Replacements in a nanobody directed at a STAS domain-containing protein

A methionine on a helix of the target, a STAS domain-containing protein, marks the site considered here, forming a nonpolar patch with a phenylalanine one turn away. Every structure and every effect on binding described below is a computer prediction, with nothing measured.

Target sequence: MYLLSLHEDRSLIEASLGGRVTADEVSVLLDEIDEIVDQFESQGFSLLIDHSLAKTMDQHARAQLADLKDACLSRGAMKIVTVVASDEEVARNVNERFHWAMEGREQYVLDSSRIEWPATKVARTSLAA

Starting nanobody: QVQLVESGGGSVQAGGSLRLSCAASGRPLSRLINAWFRQAPGKERENVAVIFLDSGLTYYAESVKGRFTISRDNAKNTVYLQMNSLKPEDTAVYYCAAGDIDGFGADVEYYFQYWGQGTQVTVSS

A model of the two together, with the target as the first chain:
Amino acid sequence: MYLLSLHEDRSLIEASLGGRVTADEVSVLLDEIDEIVDQFESQGFSLLIDHSLAKTMDQHARAQLADLKDACLSRGAMKIVTVVASDEEVARNVNERFHWAMEGREQYVLDSSRIEWPATKVARTSLAA
Amino acid sequence: QVQLVESGGGSVQAGGSLRLSCAASGRPLSRLINAWFRQAPGKERENVAVIFLDSGLTYYAESVKGRFTISRDNAKNTVYLQMNSLKPEDTAVYYCAAGDIDGFGADVEYYFQYWGQGTQVTVSS
Repeated sequence: MYLLSLHEDRSLIEASLGGRVTADEVSVLLDEIDEIVDQFESQGFSLLIDHSLAKTMDQHARAQLADLKDACLSRGAMKIVTVVASDEEVARNVNERFHWAMEGREQYVLDSSRIEWPATKVARTSLAA
Repeated sequence: QVQLVESGGGSVQAGGSLRLSCAASGRPLSRLINAWFRQAPGKERENVAVIFLDSGLTYYAESVKGRFTISRDNAKNTVYLQMNSLKPEDTAVYYCAAGDIDGFGADVEYYFQYWGQGTQVTVSS
């Protein structure tokens, strides 16, 4: 299962994944994110993916999640932060996504509370209704 | 507990080459991620190159791709930065860095817990 939240003041899309995470779920998540990204009209955005509480995530789900990250990066994601459950997962993800991690476009953490999100033009504008 | 000592810095004319060395003590670099950073006067420190030890993956900043090469000698516990086709904009203090991947990063720098004191590289036109 997943929960999707939009934080318009920071142009931040937050996705929390829990329980048994499947490739189909991640594919549906990508479709929803694509619709939200269209609303940014080619402005930058950031993505927070928290699967630290997921019980299982098989190889197909992990591959689909990598595809999701690639799609978001191509669509203007300035920073993708992924919250994982352990240091071993941090190291594994940094290895698998090495160039993005070293470029600072992807970041793998145990706790998102200290993340500084990039500013965007939309972040300077209040959108009423 | 890792100590890093850089060497090989100096002055060179544009188009020249230098090789920086970073000798480590305390722990094998083969179990750590290793990097070179640099800081030019008046600028923020920036990542130049990274080597991820067990996999051998490398990363280079766009400004140095094709000119710089990071490598490691496990027997000497030493990381190198071969710098070719040097330009005046490469002038900076170069830092060797190493660390465990531990999940606290707000930026790529937070992957590196151990830092050398730096070695000056000056490229004149």

Numbering is sequential along each chain and follows no antibody scheme, and all replacements are in the nanobody. Initially, its V50, Y59 and V108 rest against target M102, while F52, L57 and Y59 cover target F98. F52 and L57 also meet target N95, to which S55 hydrogen-bonds, and I101 lies on target V90 and A91.

F52G+D102S+Q113D ranks better than the start and becomes the current lead. In CDR2, losing the F52 ring removes packing on target N95 and F98. In CDR3, S102 makes only light contact, as the aspartate did, and position 113 stays off the interface. S55 loses its hydrogen bond, but N47 gains one to the backbone of target M102, and Y59 reaches target H99. No single replacement can be credited.

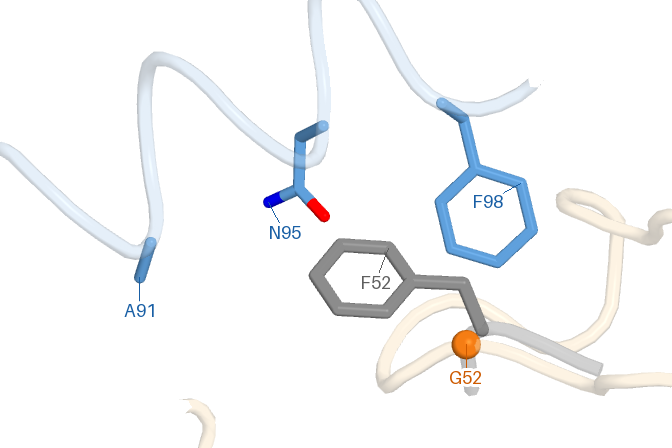
F52G near target A91, N95 and F98, with the old side chain gray, the new one orange and target residues blue. Dashes in these pictures mark polar contacts in a single prediction; the text goes by what most predictions agree on, which may be fewer bonds.

G103S+V108G ranks far worse than the current lead, and no reliable complex emerges. In the lead, G103 forms a backbone hydrogen bond with target L110, and V108 touches target M102. Serine may restrict the CDR3 backbone, while glycine at 108 removes a nonpolar contact.

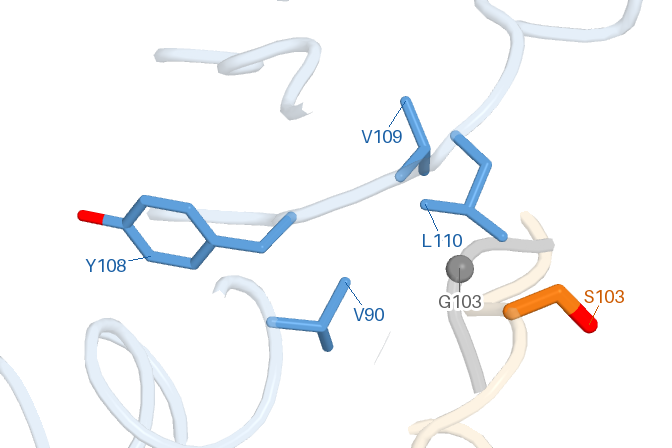
G103S with target V90, Y108, V109 and L110.

G103F+F104Y+V108F also ranks far worse and cannot be placed with confidence. Rings now occupy the same two contact positions, while F104, which only grazes target R114, gains a hydroxyl. Crowding near target L110 or M102 is a plausible cause.

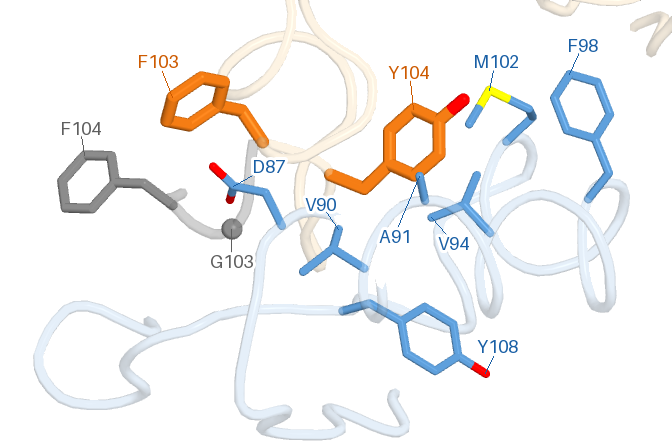
F104Y and G103F, laid onto the earlier design's pose, with target D87, V90, A91, V94, F98, M102 and Y108.

With L53P+L57K+I101V+A106G, the variant ranks far better and becomes the current lead. The nanobody shifts, and P53 meets target A91 and V94, where leucine had no stable contact. K57 keeps the packing on target N95 and F98, presumably through its hydrocarbon stem, and V101 stays on target V90 and V94. The G106 backbone bonds to target A101 and the G103 backbone to target Q107 and Y108. S55 regains its bond, although N47 loses its own and Y59 leaves target F98 and H99. The smaller CDR3 side chains may let the loop's backbone approach the target.

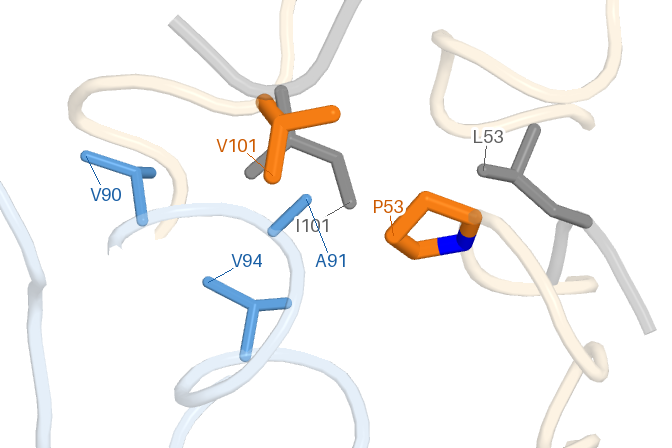
I101V and L53P beside target V90, A91 and V94.

I33Y+K57L+S102W ranks far worse. Y33 in CDR1 presses on target V94 and F98, and W102 on target D87, where their predecessors made glancing contact. L57 keeps the lysine's partners. However, the nanobody moves, parting P53 from target A91, V101 from target V90 and S55 from target N95. The large rings may gain their contacts at the expense of the overall fit.

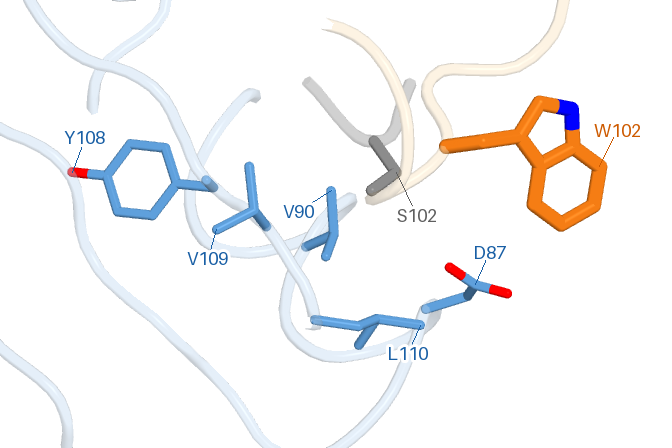
S102W with target D87, V90, Y108, V109 and L110.

G56D+G103S+F104A gives a variant that ranks worse. S103 lacks the glycine's bonds to target Q107 and Y108, and A104 lacks the ring's packing on target A101 and M102. D56 has no stable partner. In the shifted pose, G106 also loses its bond to target A101, which suggests that CDR3 has been unseated.

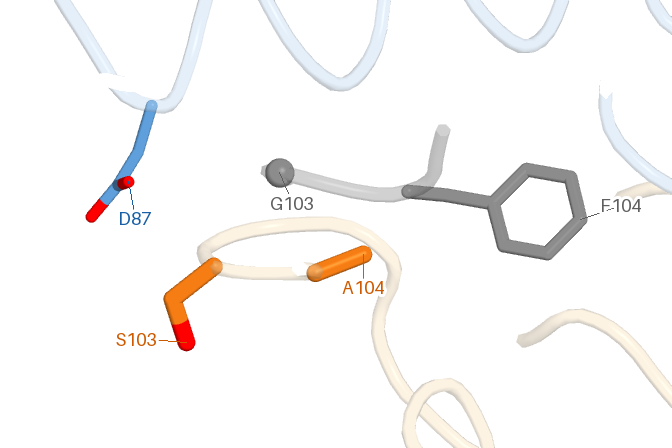
F104A and G103S near target D87, with the old binder laid onto the new pose.

V50L+G56D+V101M+F104T ranks far worse, with no dependable pose. In the lead, V50 sits on target F98 and M102, and V101 on target V90 and V94. Longer side chains may overfill these spaces, while threonine removes the ring that covers target A101 and M102.

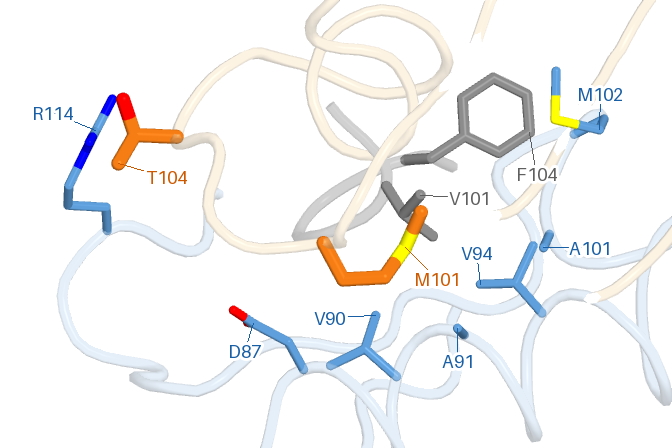
V101M and F104T with target D87, V90, A91, V94, A101, M102 and R114.

K57L+F104V+V108F likewise ranks far worse and leaves the pose uncertain. F104 and V108 both contact target M102 in the lead, so exchanging their sizes may spoil the fit despite preserving nonpolar character. Losing the lysine beside target N95 and F98 could also contribute.

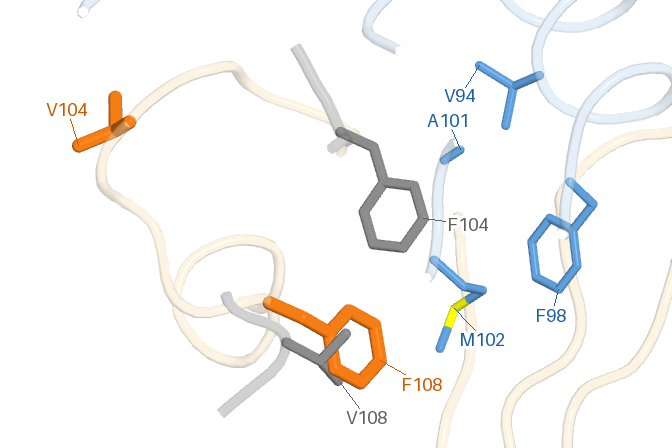
F104V and V108F, laid onto the earlier design's pose, with target V94, F98, A101 and M102.

The variant S55N+F104R+G105W ranks worse. N55 drops the serine's bond to target N95, charged R104 leaves target A101 and M102, and W105 merely brushes target R114. The nanobody resettles with I33 on target F98 and M102 and with N47 bonded to the latter's backbone. These gains apparently fail to offset the losses, which include the G103 bonds to the target strand.

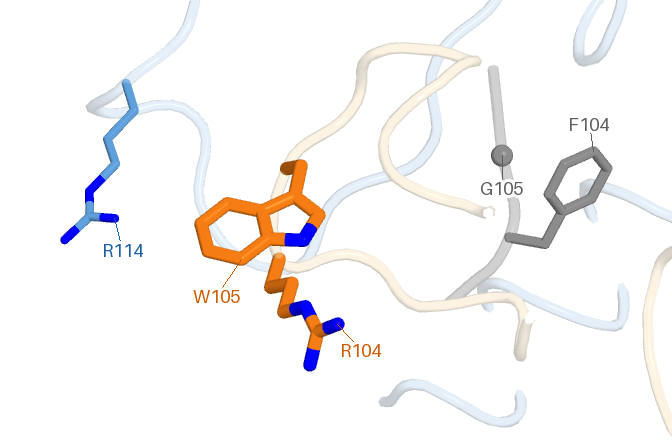
F104R and G105W near target R114, with the old binder laid onto the new pose.

R31S+F104A+G106N+Y110S ranks about the same as the current lead and is not kept. A104 gives up the ring's packing, and N106 trades the glycine's bond with target A101 for one to the backbone of target R114, while resting on target I115. Positions 31 and 110 remain peripheral. The new pose costs the bonds to target N95 and Q107, but N47 again bonds to target M102 and Y59 returns to target F98 and H99. This alternative arrangement seems to compensate for the missing ring.

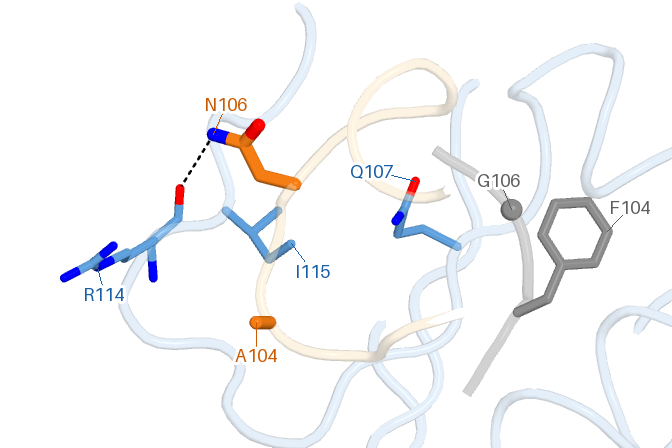
G106N and F104A near target Q107, R114 and I115, with the old binder laid onto the new pose.

G56D+D107I ranks better, and both replacements are carried forward. Where D107 had no lasting contact, I107 lies against target M102 and forms a backbone-to-backbone hydrogen bond with it. Some packing is lost: V50 on target F98, P53 on target A91 and F104 on target A101. Since D56 makes no stable contact, nonpolar cover of the methionine is the likelier benefit, though neither replacement is tested alone.

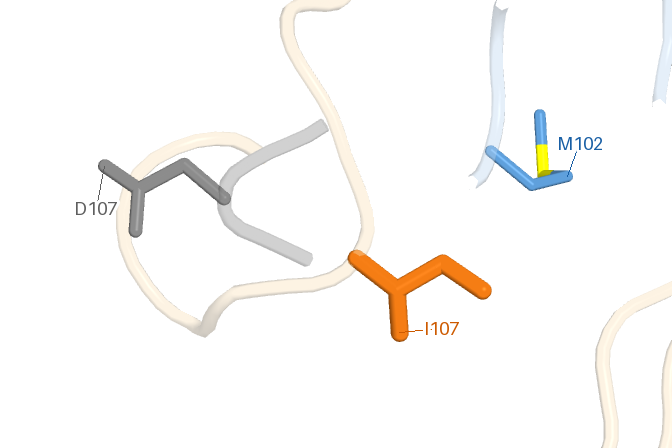
D107I beside target M102, with the old binder laid onto the new pose.

Against this new lead, T58I+I107E ranks far worse. Position 58 only skims target F98 with either side chain. E107, however, abandons target M102 for a salt bridge with target K79, and the displaced nanobody loses the G103 bonds to target Q107 and Y108. The charge pair and renewed packing on target F98 appear to be poor substitutes.

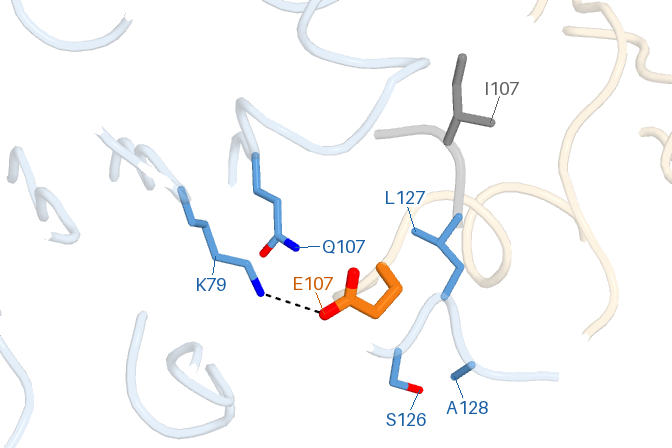
I107E near target K79, Q107, S126, L127 and A128, with the old binder laid onto the new pose.

K57L+V101L+S102Y+I107L ranks far worse too. L107 still touches target M102 but lacks the backbone bond. L101 and Y102 both leave target V90, the former lying on target A91 and V94 and the latter on target L110. L57 retains its partners, while P53 loses target N95. The β-branched shapes of valine and isoleucine may position the loop in a way that leucine does not.

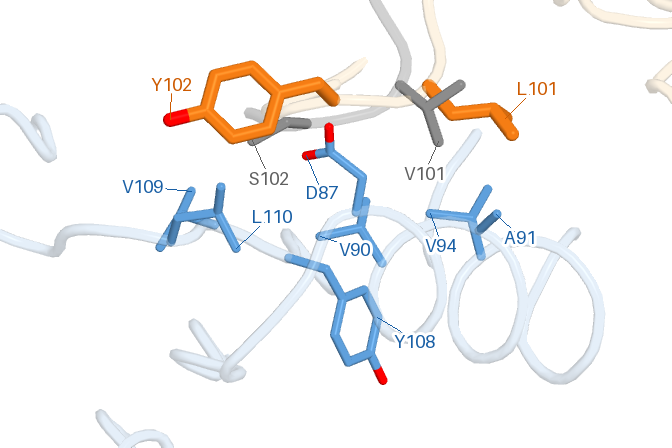
V101L and S102Y with target D87, V90, A91, V94, Y108, V109 and L110.

With G103N+G106N, the design ranks far worse and has no trustworthy pose. In the lead, G103 bonds to the target strand, and G106 lightly touches target A101, M102 and G104. Asparagine adds bulk and limits backbone freedom at both places. Because G106N was tolerated earlier, position 103 is the stronger suspect, although the surrounding sequence differs.

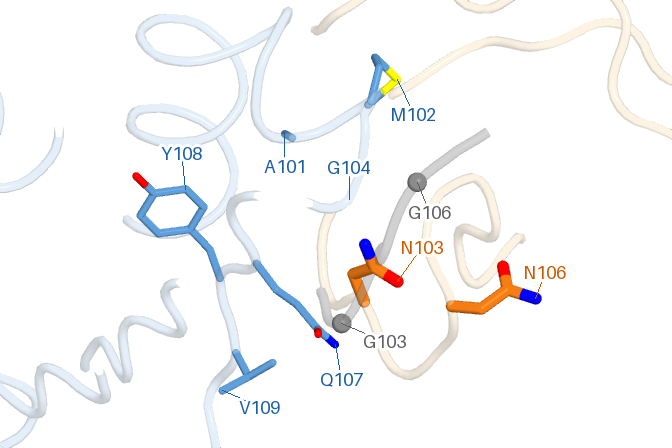
G103N and G106N with target A101, M102, G104, Q107, Y108 and V109.

I51M+K57Y+G103H ranks far worse, a result the contacts do not readily explain. H103 preserves the backbone bonds and adds packing on target V109, Y57 remains on target N95 and F98, and position 51 stays marginal. The only evident loss is that of P53 against target N95.

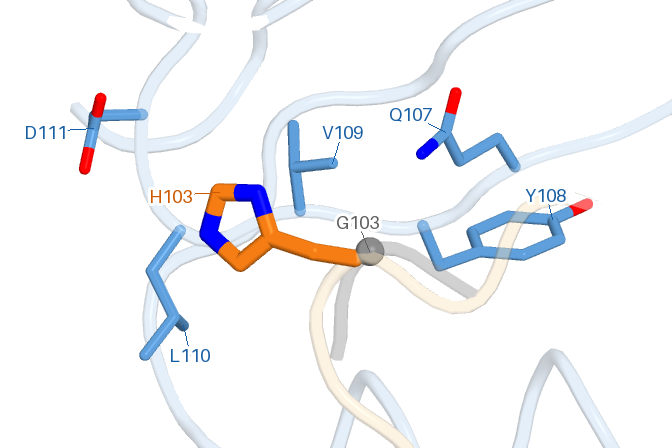
G103H beside target Q107, Y108, V109, L110 and D111.

K57S+F104D+I107Y ranks far worse than the current lead. The short S57 keeps target F98 but no longer reaches target N95, and neither D104 nor Y107 holds on to target M102. The pose changes, breaking the G103 strand bonds even as V50 and Y59 gain packing on target F98. A carboxylate at 104 and a bulky phenol at 107 probably suit the methionine's surroundings poorly.

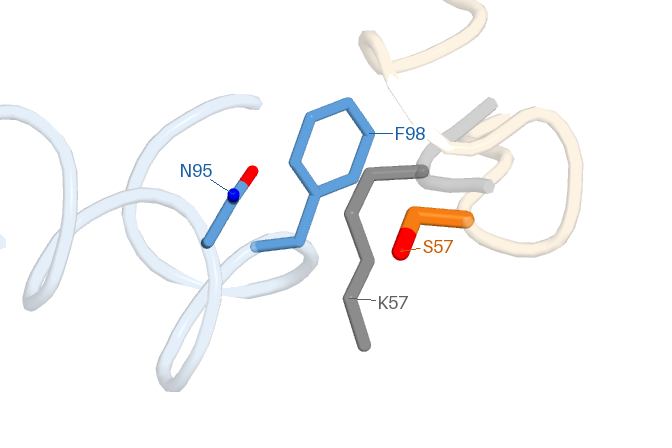
K57S beside target N95 and F98.

The best design overall carries F52G+L53P+G56D+L57K+I101V+D102S+A106G+D107I+Q113D. It ranks far better than the start, and its interface is predicted with confidence.

Final nanobody: QVQLVESGGGSVQAGGSLRLSCAASGRPLSRLINAWFRQAPGKERENVAVIGPDSDKTYYAESVKGRFTISRDNAKNTVYLQMNSLKPEDTAVYYCAAGDVSGFGGIVEYYFDYWGQGTQVTVSS

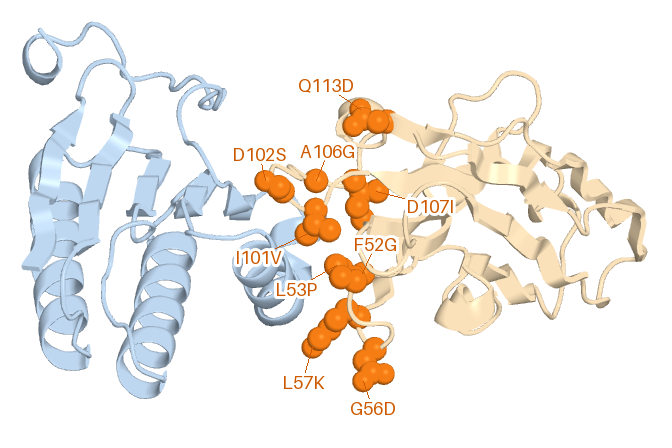
The final complex, with the target pale blue, the nanobody pale orange and the side chains that differ from the start as orange spheres.

The predictions favor a binder that surrounds target M102 with nonpolar and aromatic side chains, here V50, Y59, F104 and I107, the last adding a backbone hydrogen bond. Along the same helix, they favor compact V101 on target V90 and V94, with small S102 beside it. Target N95 is met by P53, D54 and the long side chain of K57, which also covers target F98. At the target strand, they favor glycine at nanobody position 103, bonding through its backbone to target Q107 and Y108.

The cautions rest on combined replacements and are therefore inferences. Every variant that replaces nanobody G103, K57, I107 or V108 ranks worse, as does every one that enlarges V101 or S102. Losing F104 is tolerated only in a variant with other contacts in a different pose. The predictions thus argue against charges at nanobody positions 104 and 107, large rings at 102 and 103, and new contacts that pull CDR3 away from the target strand without adequate compensation.